Designing a minibinder against an endonuclease/exonuclease/phosphatase family protein

Start with a phenylalanine. It sits close to the beginning of the target, on a strand, and side chains from several parts of the binder gather on it. The target is an endonuclease/exonuclease/phosphatase family protein from Bacillota, and the sequence here may be one domain of it. The binder is a minibinder of 77 residues.

Target sequence: MGIFAKDNVILKNNHWETYGLEWFISCNVNDKLNLLGIWGSGNYIEDIYVYLQIYKEKLRNLNNTLICGDFNSNSCWDKKHKRRNHSEVVKQLEDVNLYSCYHYKKKEMQGHESEPTFYMYRNKDKTYHIDYCFYDKENIKNLQVGKFKDWIHLSDHIPIVLDIKE

Starting binder sequence: GDRRIPVAEIDLDRRPRAPVPRLKPDIVVLFSPEFERRPSAAVRERARAAGRALFGPDPAGGPDIQALMPEPDPDLQ

Predicted starting complex, target first:
């Protein structure tokens, strides 16, 4: 996972400890936005759950946080993860005023997404929604999911594109 | 002002057969299977090039983007 910005945008690593959890980059953008990049690996949503528990109070006290990335997770797998599942992660994020940008803008429920972000084997019929952005719902301007035909040559994931108000 | 933030994945081992769609991003969060813990210096350079491509052609020829990536694995250099 890498975070890239235009030349006139300042990225500063926050150096948040990960404690061996996989995989997180916490940074600050222009001294205004806290950006947390997530790549669910290792124990997937369970590692994300633990990381967010460690930082819950810090996230509560930050004014402007965006959490986004490849979670490798959806609520359709909640039973496999028991207590440290996707729906609990979503609930913990909502407790700190961070809402799924896709589900808020599209008015869709977790586990019932109409637009896939992942195509297993690049197969149009093997679809999942496993990439997310979480933000302050009052400052979400727009969210789009890319088209299969435009992106499938480059990856089995399709991008999600968030526009925020500053 | 508004900010545009794509969350995207690009296969670094594959040559693109089609142009990378232009998103006009301010910030990109980029994934690739080769972006595991500590990628080699060569993987980091390919990742920078892939990330740069999502910004599109720069009229000023300005090559630089700001980047945060995992530090290189010393065993893979």
């Amino acid at each position: 996972m890498g975070i890239f910005a235009k030349d006139n945008v300042i990225l500063k690593n926050n150096h948040w400890e990960t404690y061996g959890l996989e995989w997180f980059i916490s940074c600050n953008v222009n001294d205004k936005l806290n950006l947390l990049g997530i790549w669910g690996s290792g124990n997937y949503i369970e590692d994300i759950y633990v990381y967010l528990q460690i930082y819950k109070e810090k996230l509560r006290n930050l004014n402007n946080t965006l959490i986004c990335g490849d979670f490798n997770s959806n609520s359709c797998w909640d039973k496999k993860h028991k207590r440290r599942n996707h729906s609990e992660v979503v609930k913990q994020l909502e407790d700190v005023n961070l809402y799924s940008c896709y589900h808020y803008k599209k008015k869709e429920m977790q586990g019932h997404e109409s637009e896939p972000t992942f195509y297993m084997y690049r197969n149009k019929d093997k679809t999942y929604h496993i990439d997310y952005c979480f933000y302050d719902k009052e400052n979400i301007k727009n969210l789009q999911v890319g088209k299969f035909k435009d992106w499938i040559h480059l990856s089995d994931h399709i991008p999600i594109v968030l526009d925020i108000k500053e | 002002g508004d900010r545009r933030i794509p969350v995207a994945e690009i296969d670094l081992d594959r040559r693109p057969r089609a142009p990378v769609p232009r998103l006009k991003p301010d910030i990109v969060v980029l994934f690739s299977p080769e972006f595991e813990r500590r990628p080699s210096a060569a993987v980091r350079e390919r990742a920078r090039a892939a990330g740069r491509a999502l910004f599109g052609p720069d009229p000023a020829g300005g090559p630089d983007i700001q980047a945060l990536m995992p530090e290189p694995d010393p065993d893979l250099q």

That phenylalanine is F4 of the target. In the starting design, the binder's L30, F55, I65, A67 and M69 all pack on it, and V28 pairs with its backbone. On the other side of the site, the binder's first strand runs along target residues 160 to 166, with R3 and R4 forming salt bridges to target E166 and D163. Between the two lies an acidic patch that includes target D70 and D156. Structures and binding effects here are all computed predictions; none has been measured. Each design below changes the best design so far.

1. The first design carries V28K, on the binder's second strand, and R37K, on its second helix. It is expected to be a far weaker binder, so the start remains the best design so far. V28 had paired backbone to backbone with target F4, while R37 made a salt bridge with target E22 and packed on W23. The model finds no settled pose for the new design, so its contacts can't be read. Lysine keeps the charge at 37 and could still pair through its backbone at 28, so the old contacts don't explain the size of the loss.

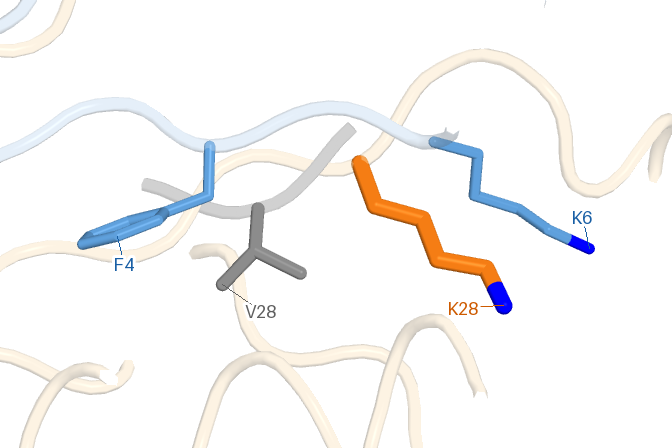
V28K, with the old side chain in gray, the new one in orange, and target residues F4 and K6 in blue. Dashes in these pictures mark polar contacts in a single prediction; the discussion ignores those that don't recur across predictions.

2. The next design carries G1S at the start of the first strand, with D64K and P70F in loops. It is expected to be a stronger binder, and it becomes the best design so far. S1 keeps the backbone pairing with target E166. K64 now packs on target D7 and bonds to it through the backbone, where D64 had only grazed it. F70 packs on target I25. Swapping an acid for a base beside D7 may help, but the three changes can't be separated.

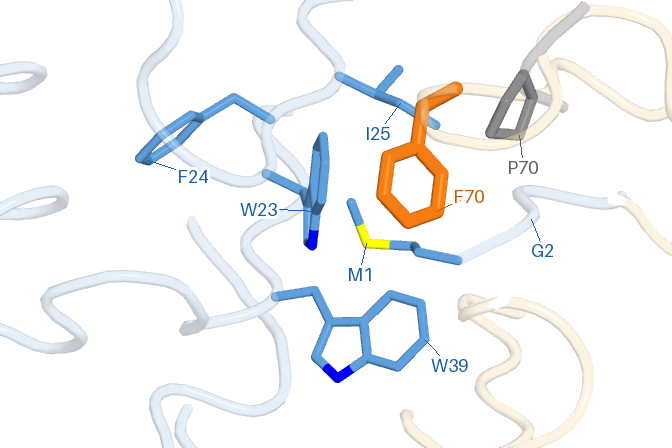
P70F, with target residues M1, G2, W23, F24, I25 and W39.

3. This design carries A18E and P63G, both in binder loops. It is expected to be a weaker binder, and the best design so far stands. E18 still packs on target H153, as A18 did, and residue 63 has no steady contact before or after. The one recorded loss is elsewhere, where V7 no longer packs on target I160. That is a thin explanation, and the contacts offer no better one.

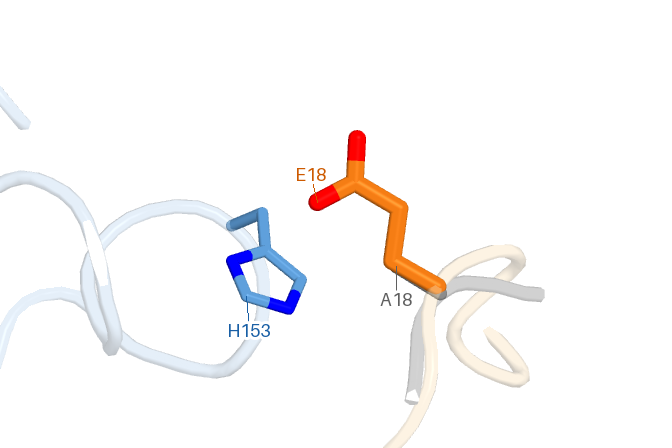
A18E, with target residue H153.

4. Here the changes are R3L, on the first strand, and P21V, in a loop. The design is expected to be a far weaker binder and is set aside. R3 had made a salt bridge with target E166, packed on I164 and E166, and paired with I164 through its backbone. P21 had packed on target D150 and W151. No reliable pose emerges for the pair. Leucine can't answer the charge of E166, which is a likely part of the cost.

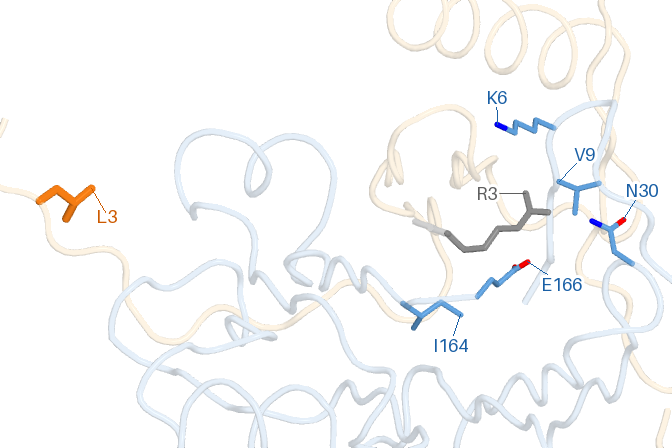
R3L laid onto the earlier design's pose, with target residues K6, V9, N30, I164 and E166.

5. Now come V7L and I10M, on the first strand, and L54D, on the third helix. Together they are expected to make a far weaker binder, and the best design so far is unchanged. V7 had packed on target C68 and G69 and paired with I160; I10 had only brushed L154 and S155; L54 had packed on W151. The model can't place this version with confidence. A charged aspartate is probably a poor replacement for leucine against W151, though any of the three could be to blame.

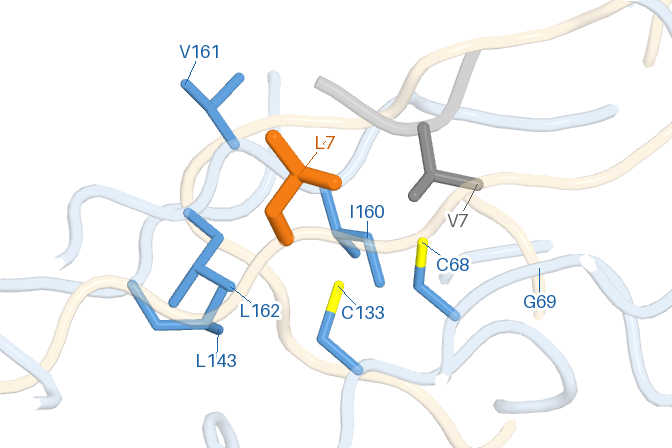
V7L laid onto the earlier design's pose, with target residues C68, G69, C133, L143, I160, V161 and L162.

6. This design carries R4K, on the first strand, and E71Q, in a loop near the binder's end. It is expected to be a far weaker binder and goes no further. R4 had made a salt bridge with target D163 and packed on V161, while E71 had only marginal contact with W23. The pose is again unresolved. Lysine keeps the positive charge, so loss of charge at 4 can't be the reason, and the contacts leave the result open.

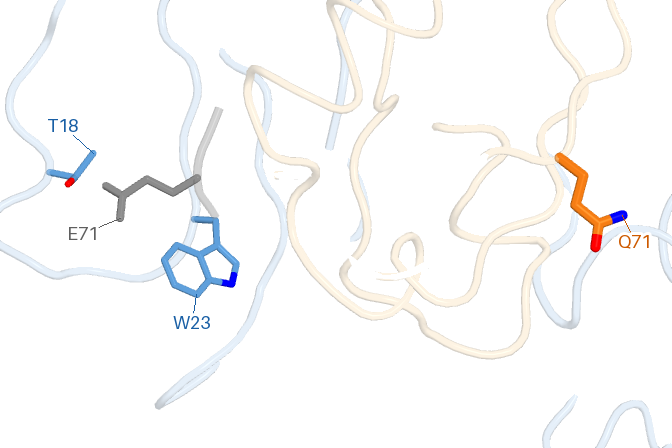
E71Q laid onto the earlier design's pose, with target residues T18 and W23.

7. The changes are L23R, in a loop, and A67G, on the third strand. The outcome is a far weaker binder, as predicted, and the best design so far holds. L23 had packed on target W151 and V161, and A67 on F4. No dependable pose is available for the replacements. Arginine brings a charge to a greasy contact, which may be the larger problem, but glycine also removes the small side chain that touched F4.

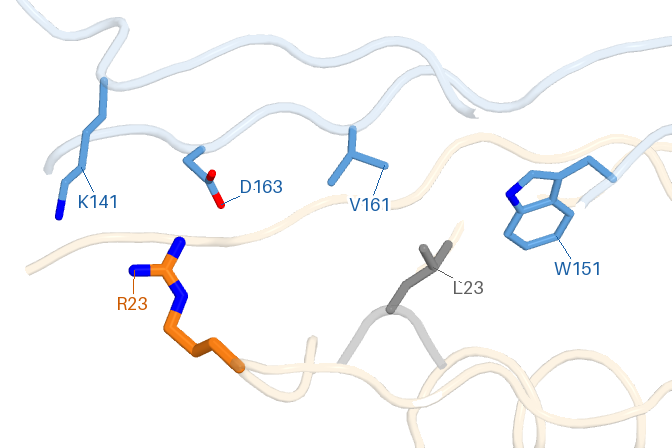
L23R laid onto the earlier design's pose, with target residues K141, W151, V161 and D163.

8. A67V returns to the third strand, and F70V alters the loop residue introduced in design 2. This one is expected to be a weaker binder, so F70 and A67 stay. V67 still packs on target F4. V70 keeps I25 and adds M1 and W23, along with a backbone bond to M1. By contacts alone this should look like an improvement, so they don't explain the result.

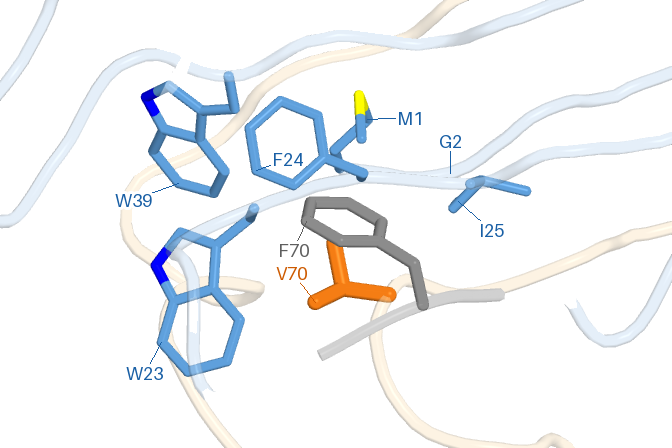
F70V, with target residues M1, G2, W23, F24, I25 and W39.

9. E36P, on the second helix, is joined by A67Y. The design is expected to be a weaker binder, and the best design so far is kept. E36 had packed on target W39, whereas P36 only skims W23. Y67 stays on F4. Elsewhere, the binder's E9 loses its hydrogen bond to target S155. Those two lost contacts may account for the drop, though tyrosine's bulk can't be ruled out.

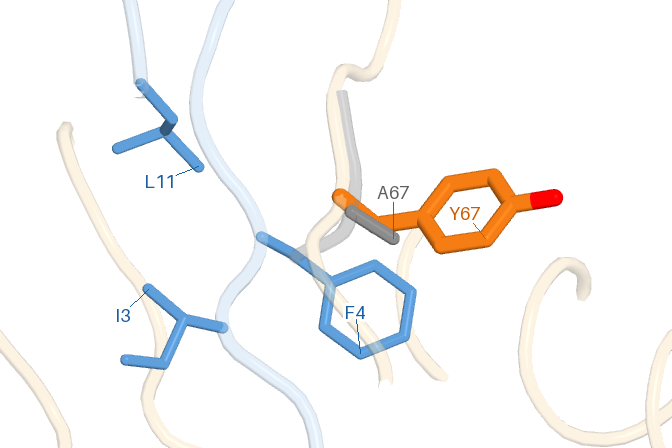
A67Y, with target residues I3, F4 and L11.

10. Two first-strand residues change here, R4Y and E9R. The design is expected to be a far weaker binder and isn't carried forward. R4 had its salt bridge with target D163; E9 had bonded to S155 and packed on H157, close to the like charges of D70 and D156. The model gives no trustworthy pose. By charge, E9R ought to suit those acids, so the loss more likely involves R4, which was also changed in design 6.

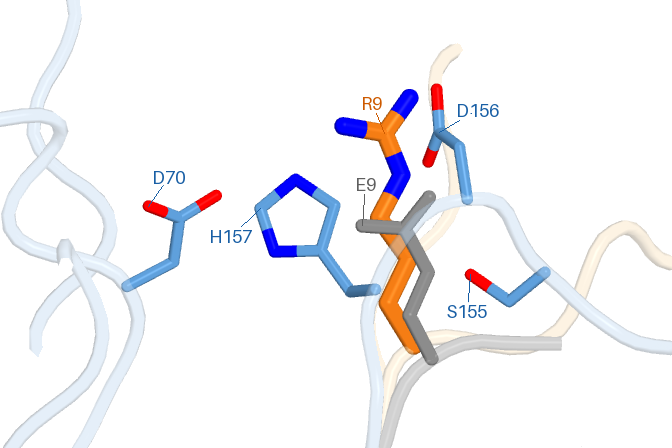
E9R, with target residues D70, S155, D156 and H157.

11. A47L and F55L both fall on the third helix. This design is expected to be a stronger binder and becomes the best design so far. L55 packs on target F4, A5 and K6, just as F55 did, and L47 comes only marginally near F4. The whole pose shifts: R3 now pairs with E166 instead of I164, I5 pairs with I164, and D2 loses its salt bridge with K141. More greasy surface near F4 may help, but the contacts don't settle it.

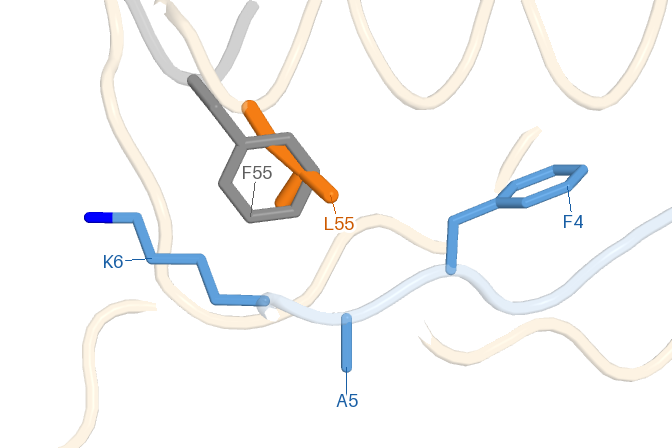
F55L, with target residues F4, A5 and K6.

12. P6L is on the first strand, and K64D restores the starting residue at 64. The pair is expected to make a stronger binder, and this is the new best design so far. L6 packs on target P159, where P6 had only grazed L162 and D163. D64 sits near the like charge of target D7, which is unlikely to help. D2 recovers its salt bridge with K141. The leucine's new greasy contact is the more plausible source of the gain, though nothing isolates it.

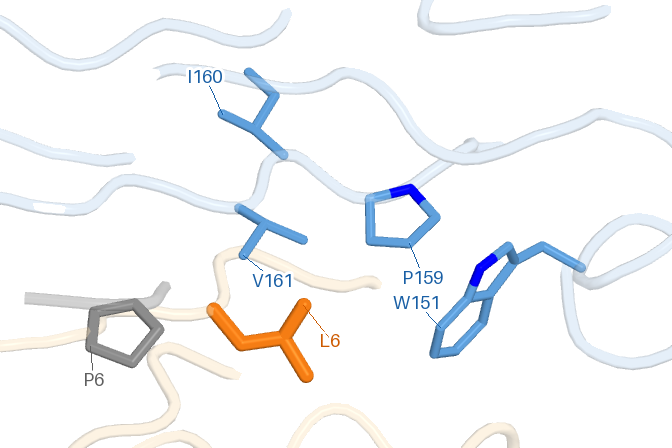
P6L, with the old binder laid onto the new pose and target residues W151, P159, I160 and V161.

13. A18E comes back, this time with P19A beside it in the same loop. The design is expected to bind about as well as its parent, so the best design so far doesn't change. E18 loosens its contact with target H153, and A19 gives up the faint one P19 had. With so little at stake in either contact, a neutral result is reasonable.

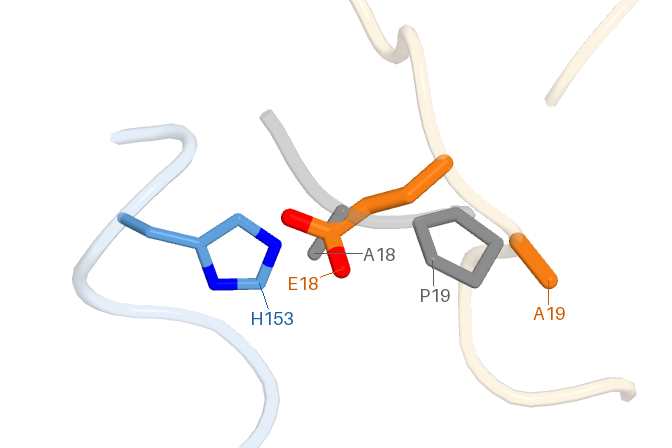
A18E and P19A, with target residue H153.

14. The changes are P16E, on the first helix, and F35Y, on the second. The design is expected to be a stronger binder and takes over as the best design so far. E16 drops the packing on target L154, but R14 picks it up. Y35 keeps W23 and lets go of M1, while I10 moves from L154 to W151. Tyrosine preserves an aromatic ring against W23, which may be why the swap is tolerated; the source of the gain is unclear.

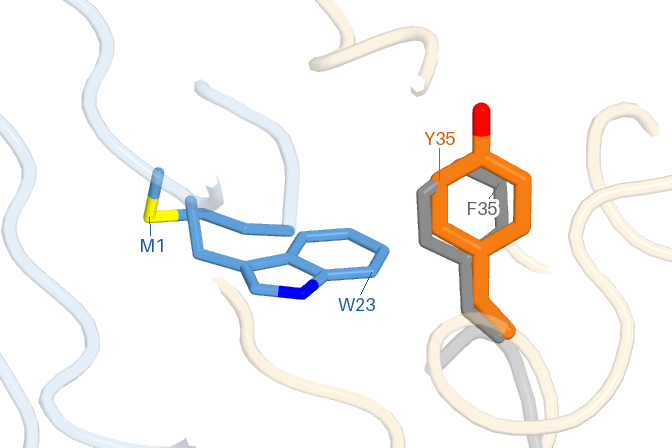
F35Y, with target residues M1 and W23.

15. R14K, on the first helix, is paired with I65L, in a loop. Little change in binding is expected, and the parent is retained. K14 still packs on target L154. It loses R14's hydrogen bond to the backbone of H153, but also the closeness to the like charge of R122, and these may offset each other. L65 packs on F4, as I65 did.

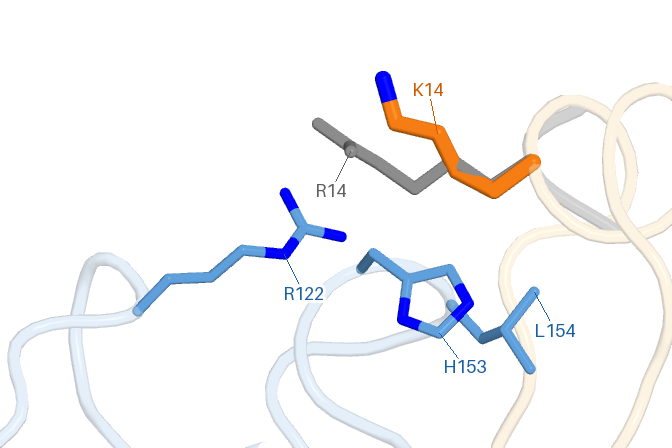
R14K, with target residues R122, H153 and L154.

16. E9Q, on the first strand, comes with D58E, in a loop. The design is expected to be neither a stronger nor a weaker binder, and its parent stays in place. Q9 gains a hydrogen bond to target D70 and keeps both its backbone bond to S155 and its packing on H157. E58 has only slight contact with K6. Removing E9's negative charge beside the acids seems to matter less than one might expect.

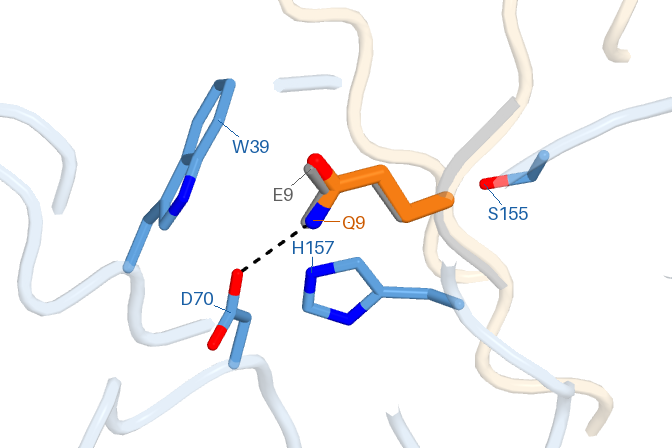
E9Q, with target residues W39, D70, S155 and H157.

The overall best is therefore design 14, which is expected to be a far stronger binder than the start. It differs from the start by G1S, P6L, P16E, F35Y, A47L, F55L and P70F.

Final binder sequence: SDRRILVAEIDLDRRERAPVPRLKPDIVVLFSPEYERRPSAAVRERLRAAGRALLGPDPAGGPDIQALMFEPDPDLQ

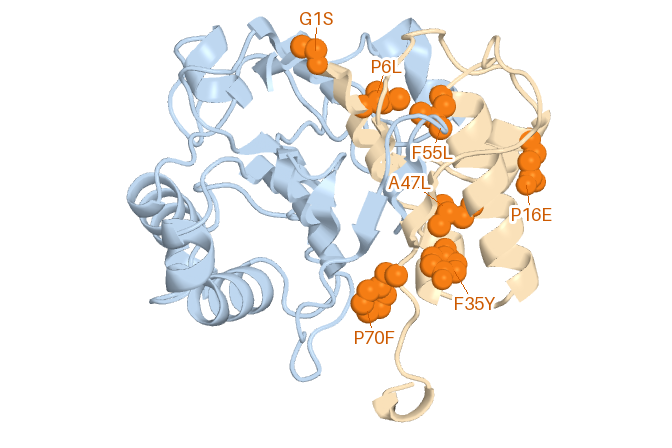
The whole final complex, with the target in pale blue, the binder in pale orange, and the side chains that differ from the start as orange spheres.

What does this target want from a binder? The predictions favor a first strand that pairs with target residues 160 to 166 and carries basic residues at 3 and 4, facing E166 and D163. Arginine is the safe choice at both: every design that replaced either one did far worse, though always alongside another change. At 6, leucine against P159 looks useful.

Around F4, the predictions favor greasy side chains, with leucine at 47 and 55 and either isoleucine or leucine at 65. Position 67 is best left as alanine, since glycine, valine and tyrosine all came with losses, each in company. Near W23, an aromatic residue at 35 works as phenylalanine or tyrosine, and phenylalanine at 70 came with a gain.

Against W151, keep leucine at 23 and 54; the designs that put a charge at either did far worse. Some positions are forgiving: 18 accepted glutamate in one of two designs, 14 accepted lysine, and 9 accepted glutamine. Position 64 appears as either lysine or aspartate in designs that improved. Be wary of arginine at 9, however well it seems to match the acids nearby, because its only test failed alongside a change at R4.